# Antibody Fv interface with toxin CcdB

Target, toxin CcdB from Nevskiaceae: MQFTVYRNLRRSQQDVPYLLDVQSDLLDIGTRMVVPLVAAARFPDHLRRLNPSFTVEDQCVIASTADLAAVISSDLSEPVTSLSAAQHDIRAALEFLLTGIDL

Starting Fv, with each chain numbered sequentially: VH: QVQLVQSGGGLVQPGGSLRVSCAASGFTLSDYDMDWVRQAPGKGFEWVGRSENKNYDFTTEYAASVRGRFTISRHTSEDLLYLELNTVKTEDTAVYFCARETVIGLFPSYGADVMDIWGQGTMVTVSS VL: DIQMTQSPSSVSASVGDRVIITCRASQGIHTFLAWYQQKPGRAPRLLIYDASNLHSGVPSRFSGRGSGTEFTLTINSLQPEDFATYYCQQEKTDPLTFGGGTKVEIK

Here is the predicted structure of the unmutated complex.
Amino acid sequence: MQFTVYRNLRRSQQDVPYLLDVQSDLLDIGTRMVVPLVAAARFPDHLRRLNPSFTVEDQCVIASTADLAAVISSDLSEPVTSLSAAQHDIRAALEFLLTGIDL
Amino acid sequence: QVQLVQSGGGLVQPGGSLRVSCAASGFTLSDYDMDWVRQAPGKGFEWVGRSENKNYDFTTEYAASVRGRFTISRHTSEDLLYLELNTVKTEDTAVYFCARETVIGLFPSYGADVMDIWGQGTMVTVSS
Amino acid sequence: DIQMTQSPSSVSASVGDRVIITCRASQGIHTFLAWYQQKPGRAPRLLIYDASNLHSGVPSRFSGRGSGTEFTLTINSLQPEDFATYYCQQEKTDPLTFGGGTKVEIK
Repeated sequence: MQFTVYRNLRRSQQDVPYLLDVQSDLLDIGTRMVVPLVAAARFPDHLRRLNPSFTVEDQCVIASTADLAAVISSDLSEPVTSLSAAQHDIRAALEFLLTGIDL
Repeated sequence: QVQLVQSGGGLVQPGGSLRVSCAASGFTLSDYDMDWVRQAPGKGFEWVGRSENKNYDFTTEYAASVRGRFTISRHTSEDLLYLELNTVKTEDTAVYFCARETVIGLFPSYGADVMDIWGQGTMVTVSS
Repeated sequence: DIQMTQSPSSVSASVGDRVIITCRASQGIHTFLAWYQQKPGRAPRLLIYDASNLHSGVPSRFSGRGSGTEFTLTINSLQPEDFATYYCQQEKTDPLTFGGGTKVEIK
């Protein structure tokens, strides 16, 4: 589901605790585009517009927008929370990634 | 050619010490997580431990059965991985394998951690 | 720790036979399971990762499936080079754990 934060179930969770689903819910194609949510300690100094920060389960995480990637939909099995209230910041980061234009 | 070539091993008395070495060729060892896995004669496999790659400062993890007795270390400039077996017991008798971990999947942050390259194995025999 | 149980412990089969090997985990591991082949005196060879994906260079007669706690490895039309011992391995959590193995022998 778009803007849902899913738990990273792989061992990489120690650095990337979550995956943020950014794909439209109108597109059911067997994969979802996700942005890794990286533990803030592992992502020092970054462009605020490209890499917005969020709090998930009392942990500060940074959206690693340039690492946007596809994940098999069935691997997104543990939803944690929604960042739909912050969708403006997420959409702005994605637009900046793709166009270089700050909206 | 990507490979792991092991050396060391042999006979050691209970309570003694021994080092097994693992040399990488065809790839940079420091870029990969590395595992030690052992196989007692006629038995299945037991994971011994892991040394994480340089991005995690080569941090090590151990199975409970060997924690405090075994040490995994690296010689980074020489592409060498070591397993030091200390205070050995007869139940430590096994063939010891080093293995390279790789992440296979859609992207590095979410994929399968698999042992894709294995050394040929080194026999360690603990006997009086 | 997650215990992995394989069955059968051995199977006698002929060239051309279909062989099915079962692996059960003591708790859910999603699809985080690998299959390995080991011939006597040799190191293991990765066959399958993530329960169902063939590793590069593995013949298509090998297939895997399953999720959660129940997994199978199938060898369609057994070949002479397939006589070996097969192991499953979970990679969900440390310590990494292996099944007890299944020896596939000539009938």

All structures and outcomes here come from computation, and none reflects a measured affinity.

## Light chain loops and heavy chain tyrosines

Relative to the starting design, light F32E+D50N makes the Fv a far poorer predicted binder. Light Phe32 in CDR-L1 originally lies against target Leu9 and Arg10, and light Asp50 in CDR-L2 forms a salt bridge with the same arginine. The mutant cannot be placed reliably, so its contacts are unknown. Losing a nonpolar surface and a charge partner together is a plausible cause, but the two effects cannot be separated.

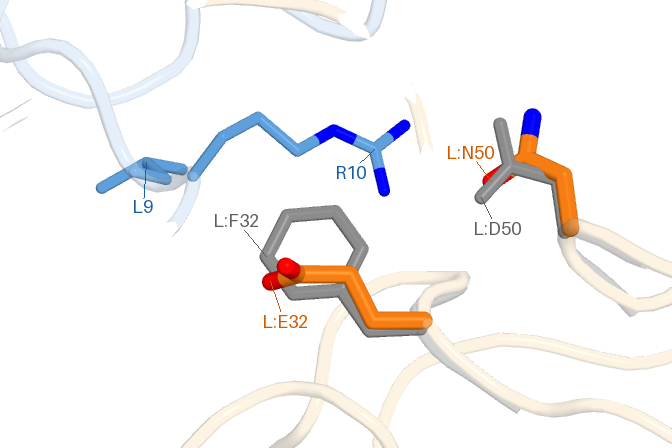
Light F32E+D50N laid onto the earlier design's pose, with old side chains in gray, new ones in orange, and target Leu9 and Arg10 in blue. Only one of the repeated predictions is pictured each time, with dashes for its possible hydrogen bonds; the text goes by what most predictions agree on, which may be fewer bonds.

The Fv carrying heavy Y56Q+Y110R is predicted to underperform the starting design by a wide margin. Heavy Tyr56 in CDR-H2 hydrogen bonds to target Asp15 and rests against target Arg42. Heavy Tyr110 in CDR-H3 sits among target Asn8, Arg10, Leu19, Val71 and Asp75. No dependable binding mode emerges for the mutant. An arginine at heavy 110 may be ill suited to a partly nonpolar site beside target Arg10, though the glutamine could also contribute.

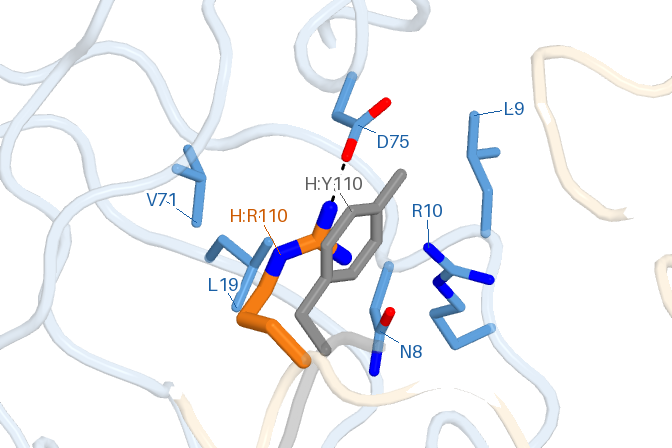
Heavy Y110R with target Asn8, Leu9, Arg10, Leu19, Val71 and Asp75.

Against CcdB, the light H30Y+F32L mutant is computed to perform worse than the starting design, which remains the best so far. Light His30 and Phe32 both cover target Leu9, and the phenylalanine also reaches target Arg10. The mutant's placement is again uncertain. Both new side chains can make nonpolar contacts, so this patch may require a particular shape as well.

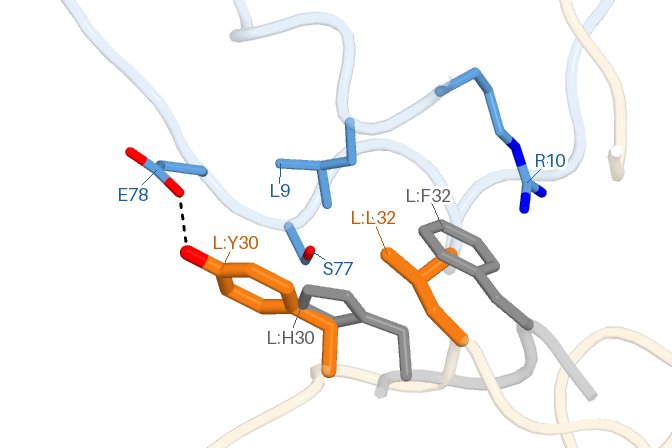
Light H30Y+F32L with target Leu9, Arg10, Ser77 and Glu78.

## CDR-H3 and the nonpolar patch

The predicted effect of heavy S109W+D113Y is improved binding over the starting design. Heavy Ser109 makes backbone hydrogen bonds with target Asn8 and Ser12 and touches target Val16 and Pro36. Tryptophan keeps the Ser12 bond and spreads across target Leu19, Val34, Pro36, Asp67 and Ala69. At heavy 113, tyrosine gives up the aspartate's salt bridge with target Arg11 but still lies against that residue.

Elsewhere, heavy Arg50, Leu106 and Phe107 lose their packing against target Arg11, Ala70 and Val34, respectively. Burying more nonpolar surface probably outweighs these losses, although neither substitution is tested alone. Both are carried forward.

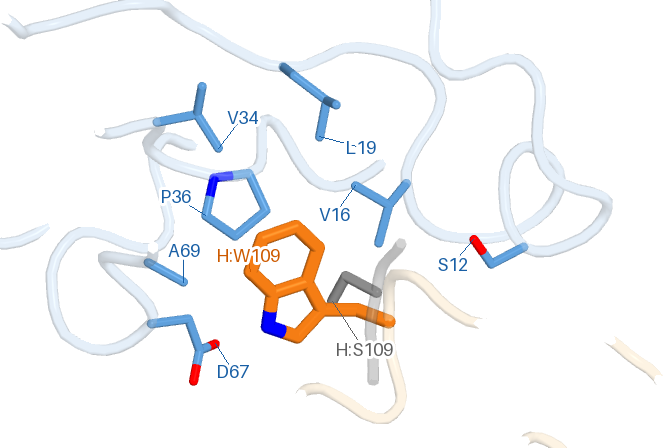
Heavy S109W with target Ser12, Val16, Leu19, Val34, Pro36, Asp67 and Ala69.

## Polar contacts of CDR-H2 and the light chain

Compared with the best design so far, heavy E52D gives an essentially equivalent predicted binder. Heavy Glu52 in CDR-H2 only grazes target Gln14, and the shorter aspartate makes no lasting contact. There seems to be little to lose here, and the substitution is not kept.

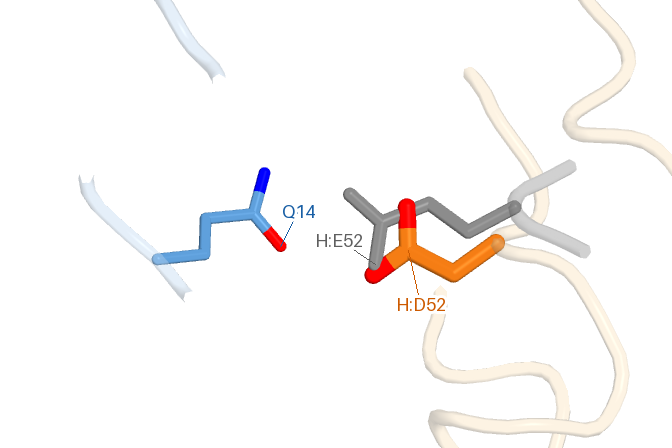
Heavy E52D with target Gln14.

With light D50E, the Fv is expected to bind less well than the best design so far. Aspartate and glutamate both form the salt bridge with target Arg10, so the contacts do not explain the drop. The longer, more flexible side chain may hold the pair less favorably. Light Asp50 stays.

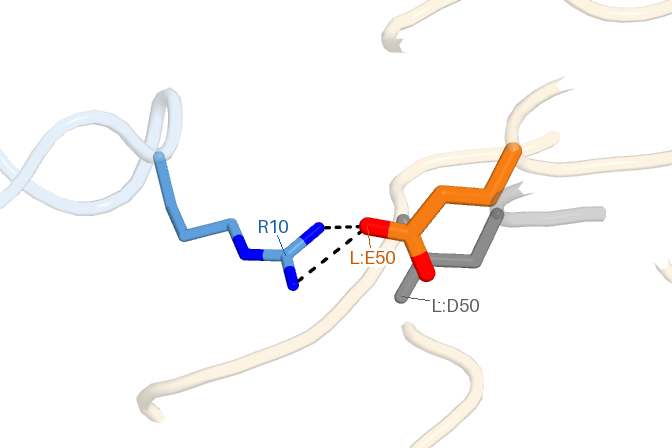
Light D50E with target Arg10.

The heavy Y56H mutant performs better against the target, in prediction, than the best design so far. At this stage heavy Tyr56 lies against target Gln14 and Asp15 and hydrogen bonds to the latter. Histidine keeps the Gln14 contact and the hydrogen bond, while heavy Arg50 settles back against target Arg11. A smaller ring that can still donate a hydrogen bond may fit this polar patch more comfortably. The substitution is carried forward.

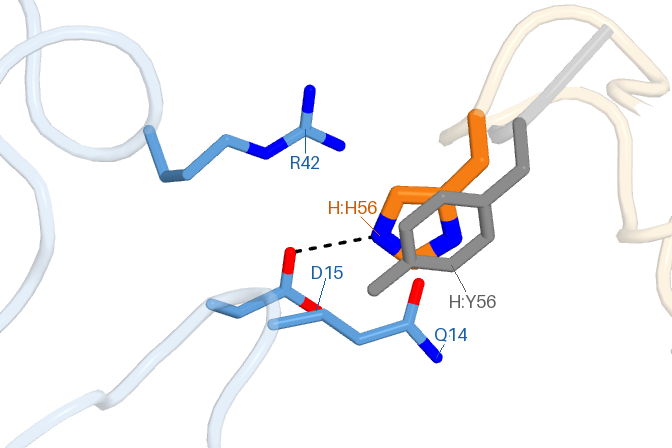
Heavy Y56H with target Gln14, Asp15 and Arg42.

Combining heavy E52Q+I104L with light T31K improves modelled binding over the best design so far. Heavy Gln52 hydrogen bonds to target Gln14, which the glutamate only brushed. Heavy 104 in CDR-H3 makes no persistent contact as either isoleucine or leucine. In CDR-L1, light Thr31 has no steady partner, whereas the lysine forms a salt bridge with target Asp75, despite coming near the positive charge of target Arg10.

The new polar interactions are the likeliest source of the gain, but no single substitution can be credited. All three are carried forward.

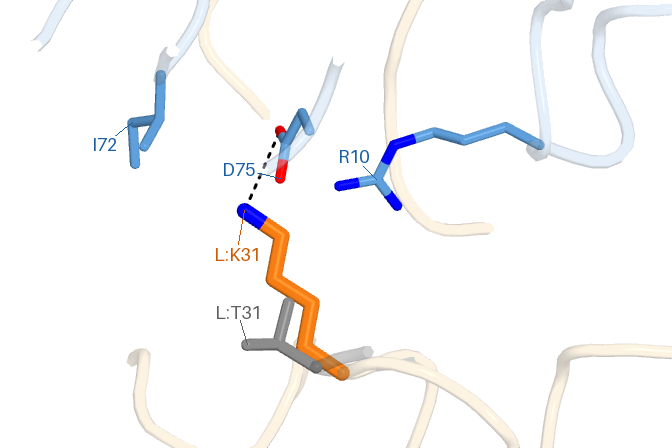
Light T31K with target Arg10, Ile72 and Asp75.

Relative to the best design so far, heavy N55A leaves predicted binding about the same. This CDR-H2 position makes a backbone hydrogen bond with target Arg42 as either asparagine or alanine, which suggests that the side chain amide adds little. Heavy Asn55 is retained.

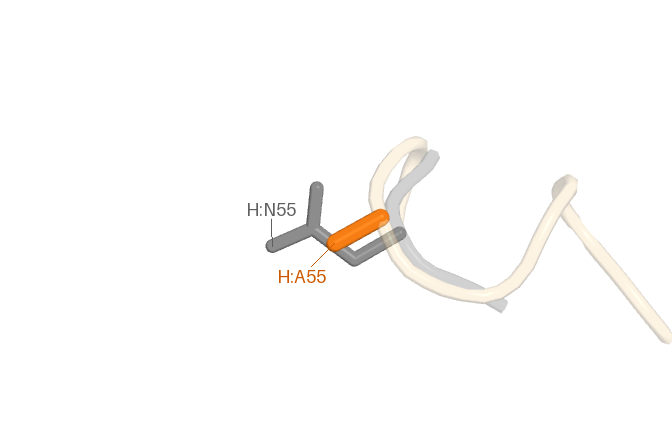
Heavy N55A, with no target residue near enough to be drawn.

## CDR-H3 and the loops around target Arg10 and Arg11

The Fv carrying heavy W109F roughly matches the best design so far in computed binding. Phenylalanine preserves the backbone hydrogen bond with target Ser12 and the contacts with target Leu19, Pro36 and Ala69, while trading target Asp67 for Val16. Heavy Tyr113 also gains contact with target Ser12. Either aromatic ring appears able to cover this patch, and the tryptophan stays.

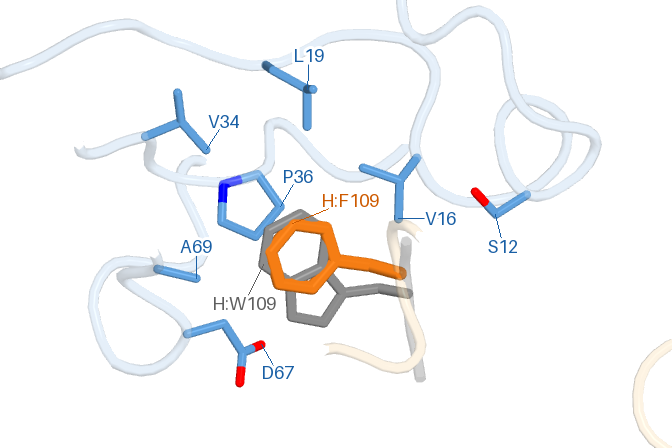
Heavy W109F with target Ser12, Val16, Leu19, Val34, Pro36, Asp67 and Ala69.

Against CcdB, the heavy R50Y+Y113T mutant is predicted to do worse than the best design so far. Heavy Arg50 in CDR-H2 lies against target Arg11 despite their like charges, and tyrosine hardly reaches it. Heavy Thr113 touches that arginine, as the tyrosine it replaces did. Target Arg11 loses its salt bridge with heavy Asp33 and gains one with light Asp94, and heavy His56 no longer rests on target Gln14. The rearranged site may hold Arg11 less well, and neither substitution is kept.

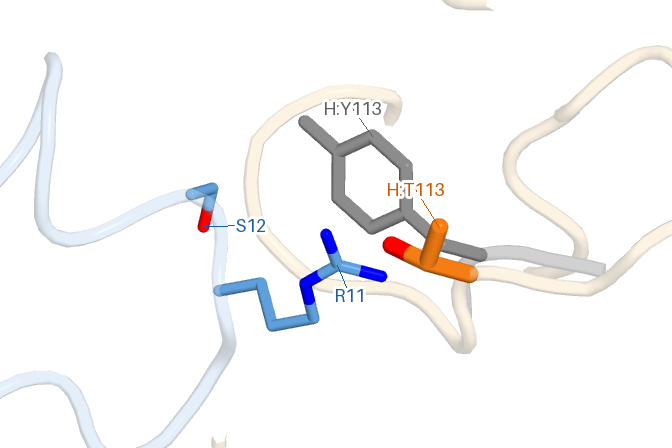
Heavy Y113T with target Arg11 and Ser12.

The effect of heavy R50Y+F107R+A112T is a large fall in predicted binding from the best design so far. Heavy Tyr50 has no stable contact with the target, and the salt bridge between heavy Asp33 and target Arg11 disappears again. In CDR-H3, heavy Arg107 still meets target Ala69, but puts a charge where a nonpolar ring was. Heavy 112 only skims target Arg10 before and after. Heavy Tyr110 loses contact with target Asn8 and gains a backbone hydrogen bond with target Arg10.

The recurring salt bridge loss suggests that heavy Arg50 helps organize the Arg11 site, and the charge at heavy 107 may add to the cost. The mutant is dropped.

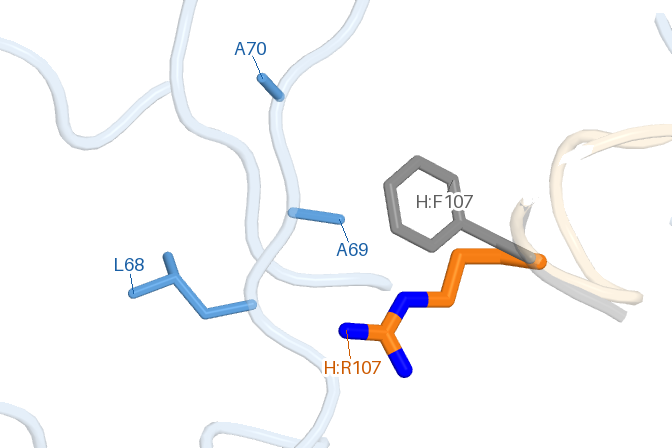
Heavy F107R with target Leu68, Ala69 and Ala70.

Compared with the best design so far, heavy Y110L+Y113I together with light F32Y makes a poorer predicted binder. Heavy Leu110 keeps the tyrosine's contacts with target Leu19 and Val71 and adds a backbone hydrogen bond with target Arg10. It gives up packing against target Asn8, Arg10 and Asp75, along with a hydrogen bond to Asp75. Heavy Ile113 still touches target Arg11, light Tyr32 still covers target Leu9 and Arg10, and light Glu91 gains a salt bridge with target Arg10. These contacts alone do not single out a cause, and none of the substitutions is kept.

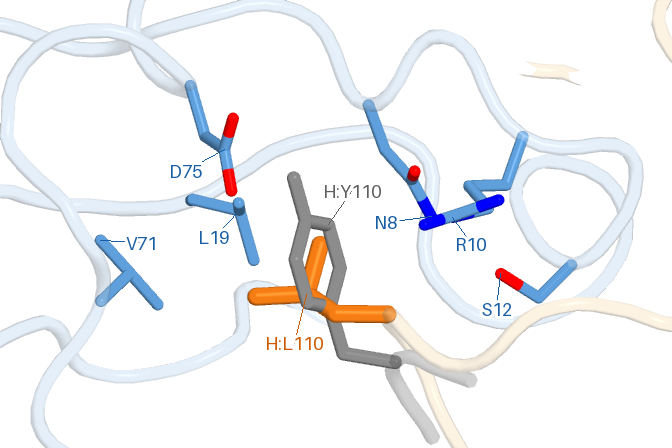
Heavy Y110L in the combined mutant, with target Asn8, Arg10, Ser12, Leu19, Val71 and Asp75.

Carrying heavy Y110L alone, the Fv is expected to bind about as well as the best design so far. Leucine again loses the hydrogen bond to target Asp75, while touching target Val71 and making the backbone bond with target Arg10. Its neighbors appear to compensate: heavy Trp109 gains a backbone hydrogen bond with target Asn8 and contact with target Val16, and light Glu91 pairs with target Arg10. The previous mutant's decline therefore probably involves heavy Y113I, light F32Y or an interaction among the substitutions. Heavy Tyr110 stays.

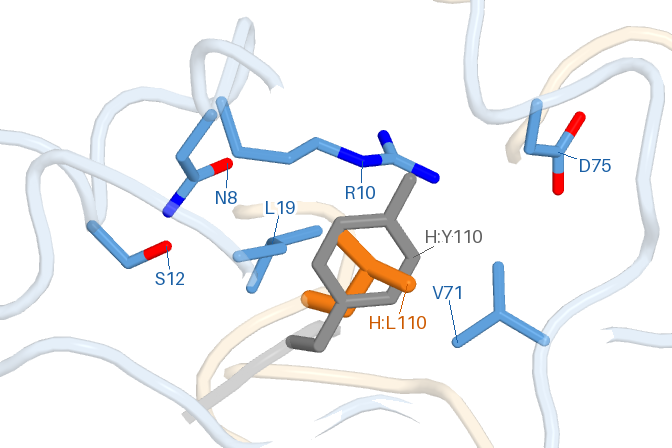
Heavy Y110L alone, with target Asn8, Arg10, Ser12, Leu19, Val71 and Asp75.

The mutant with heavy N55R+F107A and light D50L is computed to perform far worse than the best design so far. Heavy Arg55 forms a salt bridge with target Asp15, but the backbone bond with target Arg42 gives way to a close approach of like charges. Heavy Ala107 scarcely reaches target Ala69, which the phenylalanine covered. Light Leu50 loses the salt bridge with target Arg10, and heavy His56 slips off target Gln14.

New backbone-mediated hydrogen bonds link heavy Trp109, Gly111 and Tyr113 to target Asp67, Arg10 and Ser12, respectively, but apparently do not make up the difference. Any of the substitutions could contribute, and none is kept.

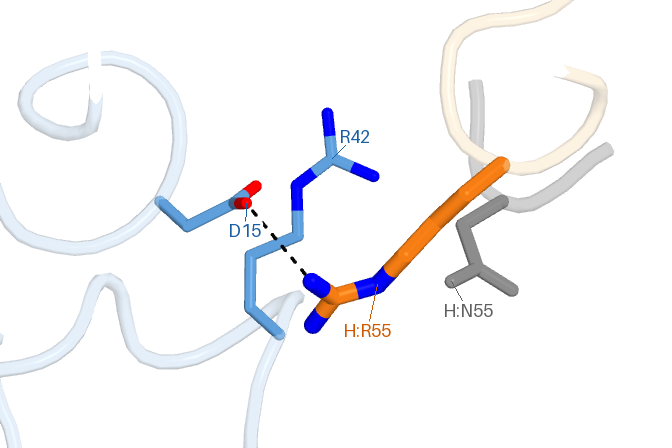
Heavy N55R with target Asp15 and Arg42.

## The whole interface

The best design overall carries heavy E52Q+Y56H+I104L+S109W+D113Y and light T31K. It is predicted to bind far better than the starting design, and its interface is modelled with confidence.

Final Fv: VH: QVQLVQSGGGLVQPGGSLRVSCAASGFTLSDYDMDWVRQAPGKGFEWVGRSQNKNHDFTTEYAASVRGRFTISRHTSEDLLYLELNTVKTEDTAVYFCARETVLGLFPWYGAYVMDIWGQGTMVTVSS VL: DIQMTQSPSSVSASVGDRVIITCRASQGIHKFLAWYQQKPGRAPRLLIYDASNLHSGVPSRFSGRGSGTEFTLTINSLQPEDFATYYCQQEKTDPLTFGGGTKVEIK

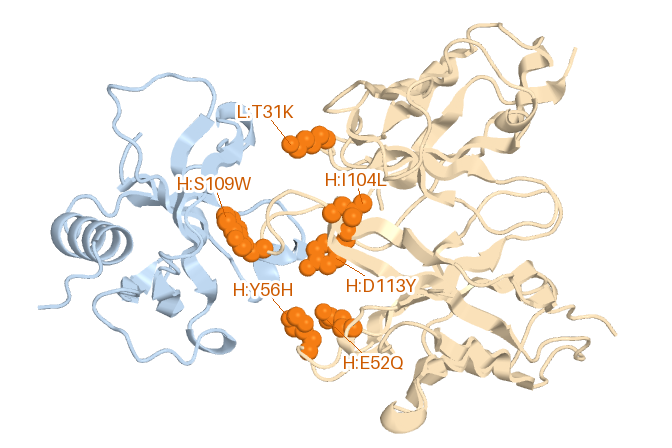
The final complex, with the target in pale blue, the Fv in pale orange, and side chains that differ from the start as orange spheres.

In CDR-H3, the predictions favor large nonpolar side chains. Tryptophan or phenylalanine at heavy 109 covers target Leu19, Pro36 and Ala69, tyrosine or leucine at heavy 110 meets target Val71, and heavy Phe107 rests on target Ala69.

Around the target's arginines, they favor acidic partners backed by packing. Target Arg10 pairs with light Asp50 beside light Phe32, which joins light His30 in covering target Leu9. Target Arg11 pairs with heavy Asp33 and Glu101 and lies against heavy Arg50 and Tyr113.

At the polar patches, they favor histidine at heavy 56, which hydrogen bonds to target Asp15 and Arg42 in the final model. Heavy Gln52 toward target Gln14 and light Lys31 toward target Asp75 are supported as part of a group, and heavy 55 tolerates alanine.

The clearest change to avoid is replacing light Asp50, where even glutamate lowers predicted binding. The predictions also disfavor replacing light Phe32, heavy Arg50 or heavy Phe107, putting threonine or isoleucine at heavy 113, and adding arginine at heavy 55 or 110, although that evidence comes only from combined substitutions.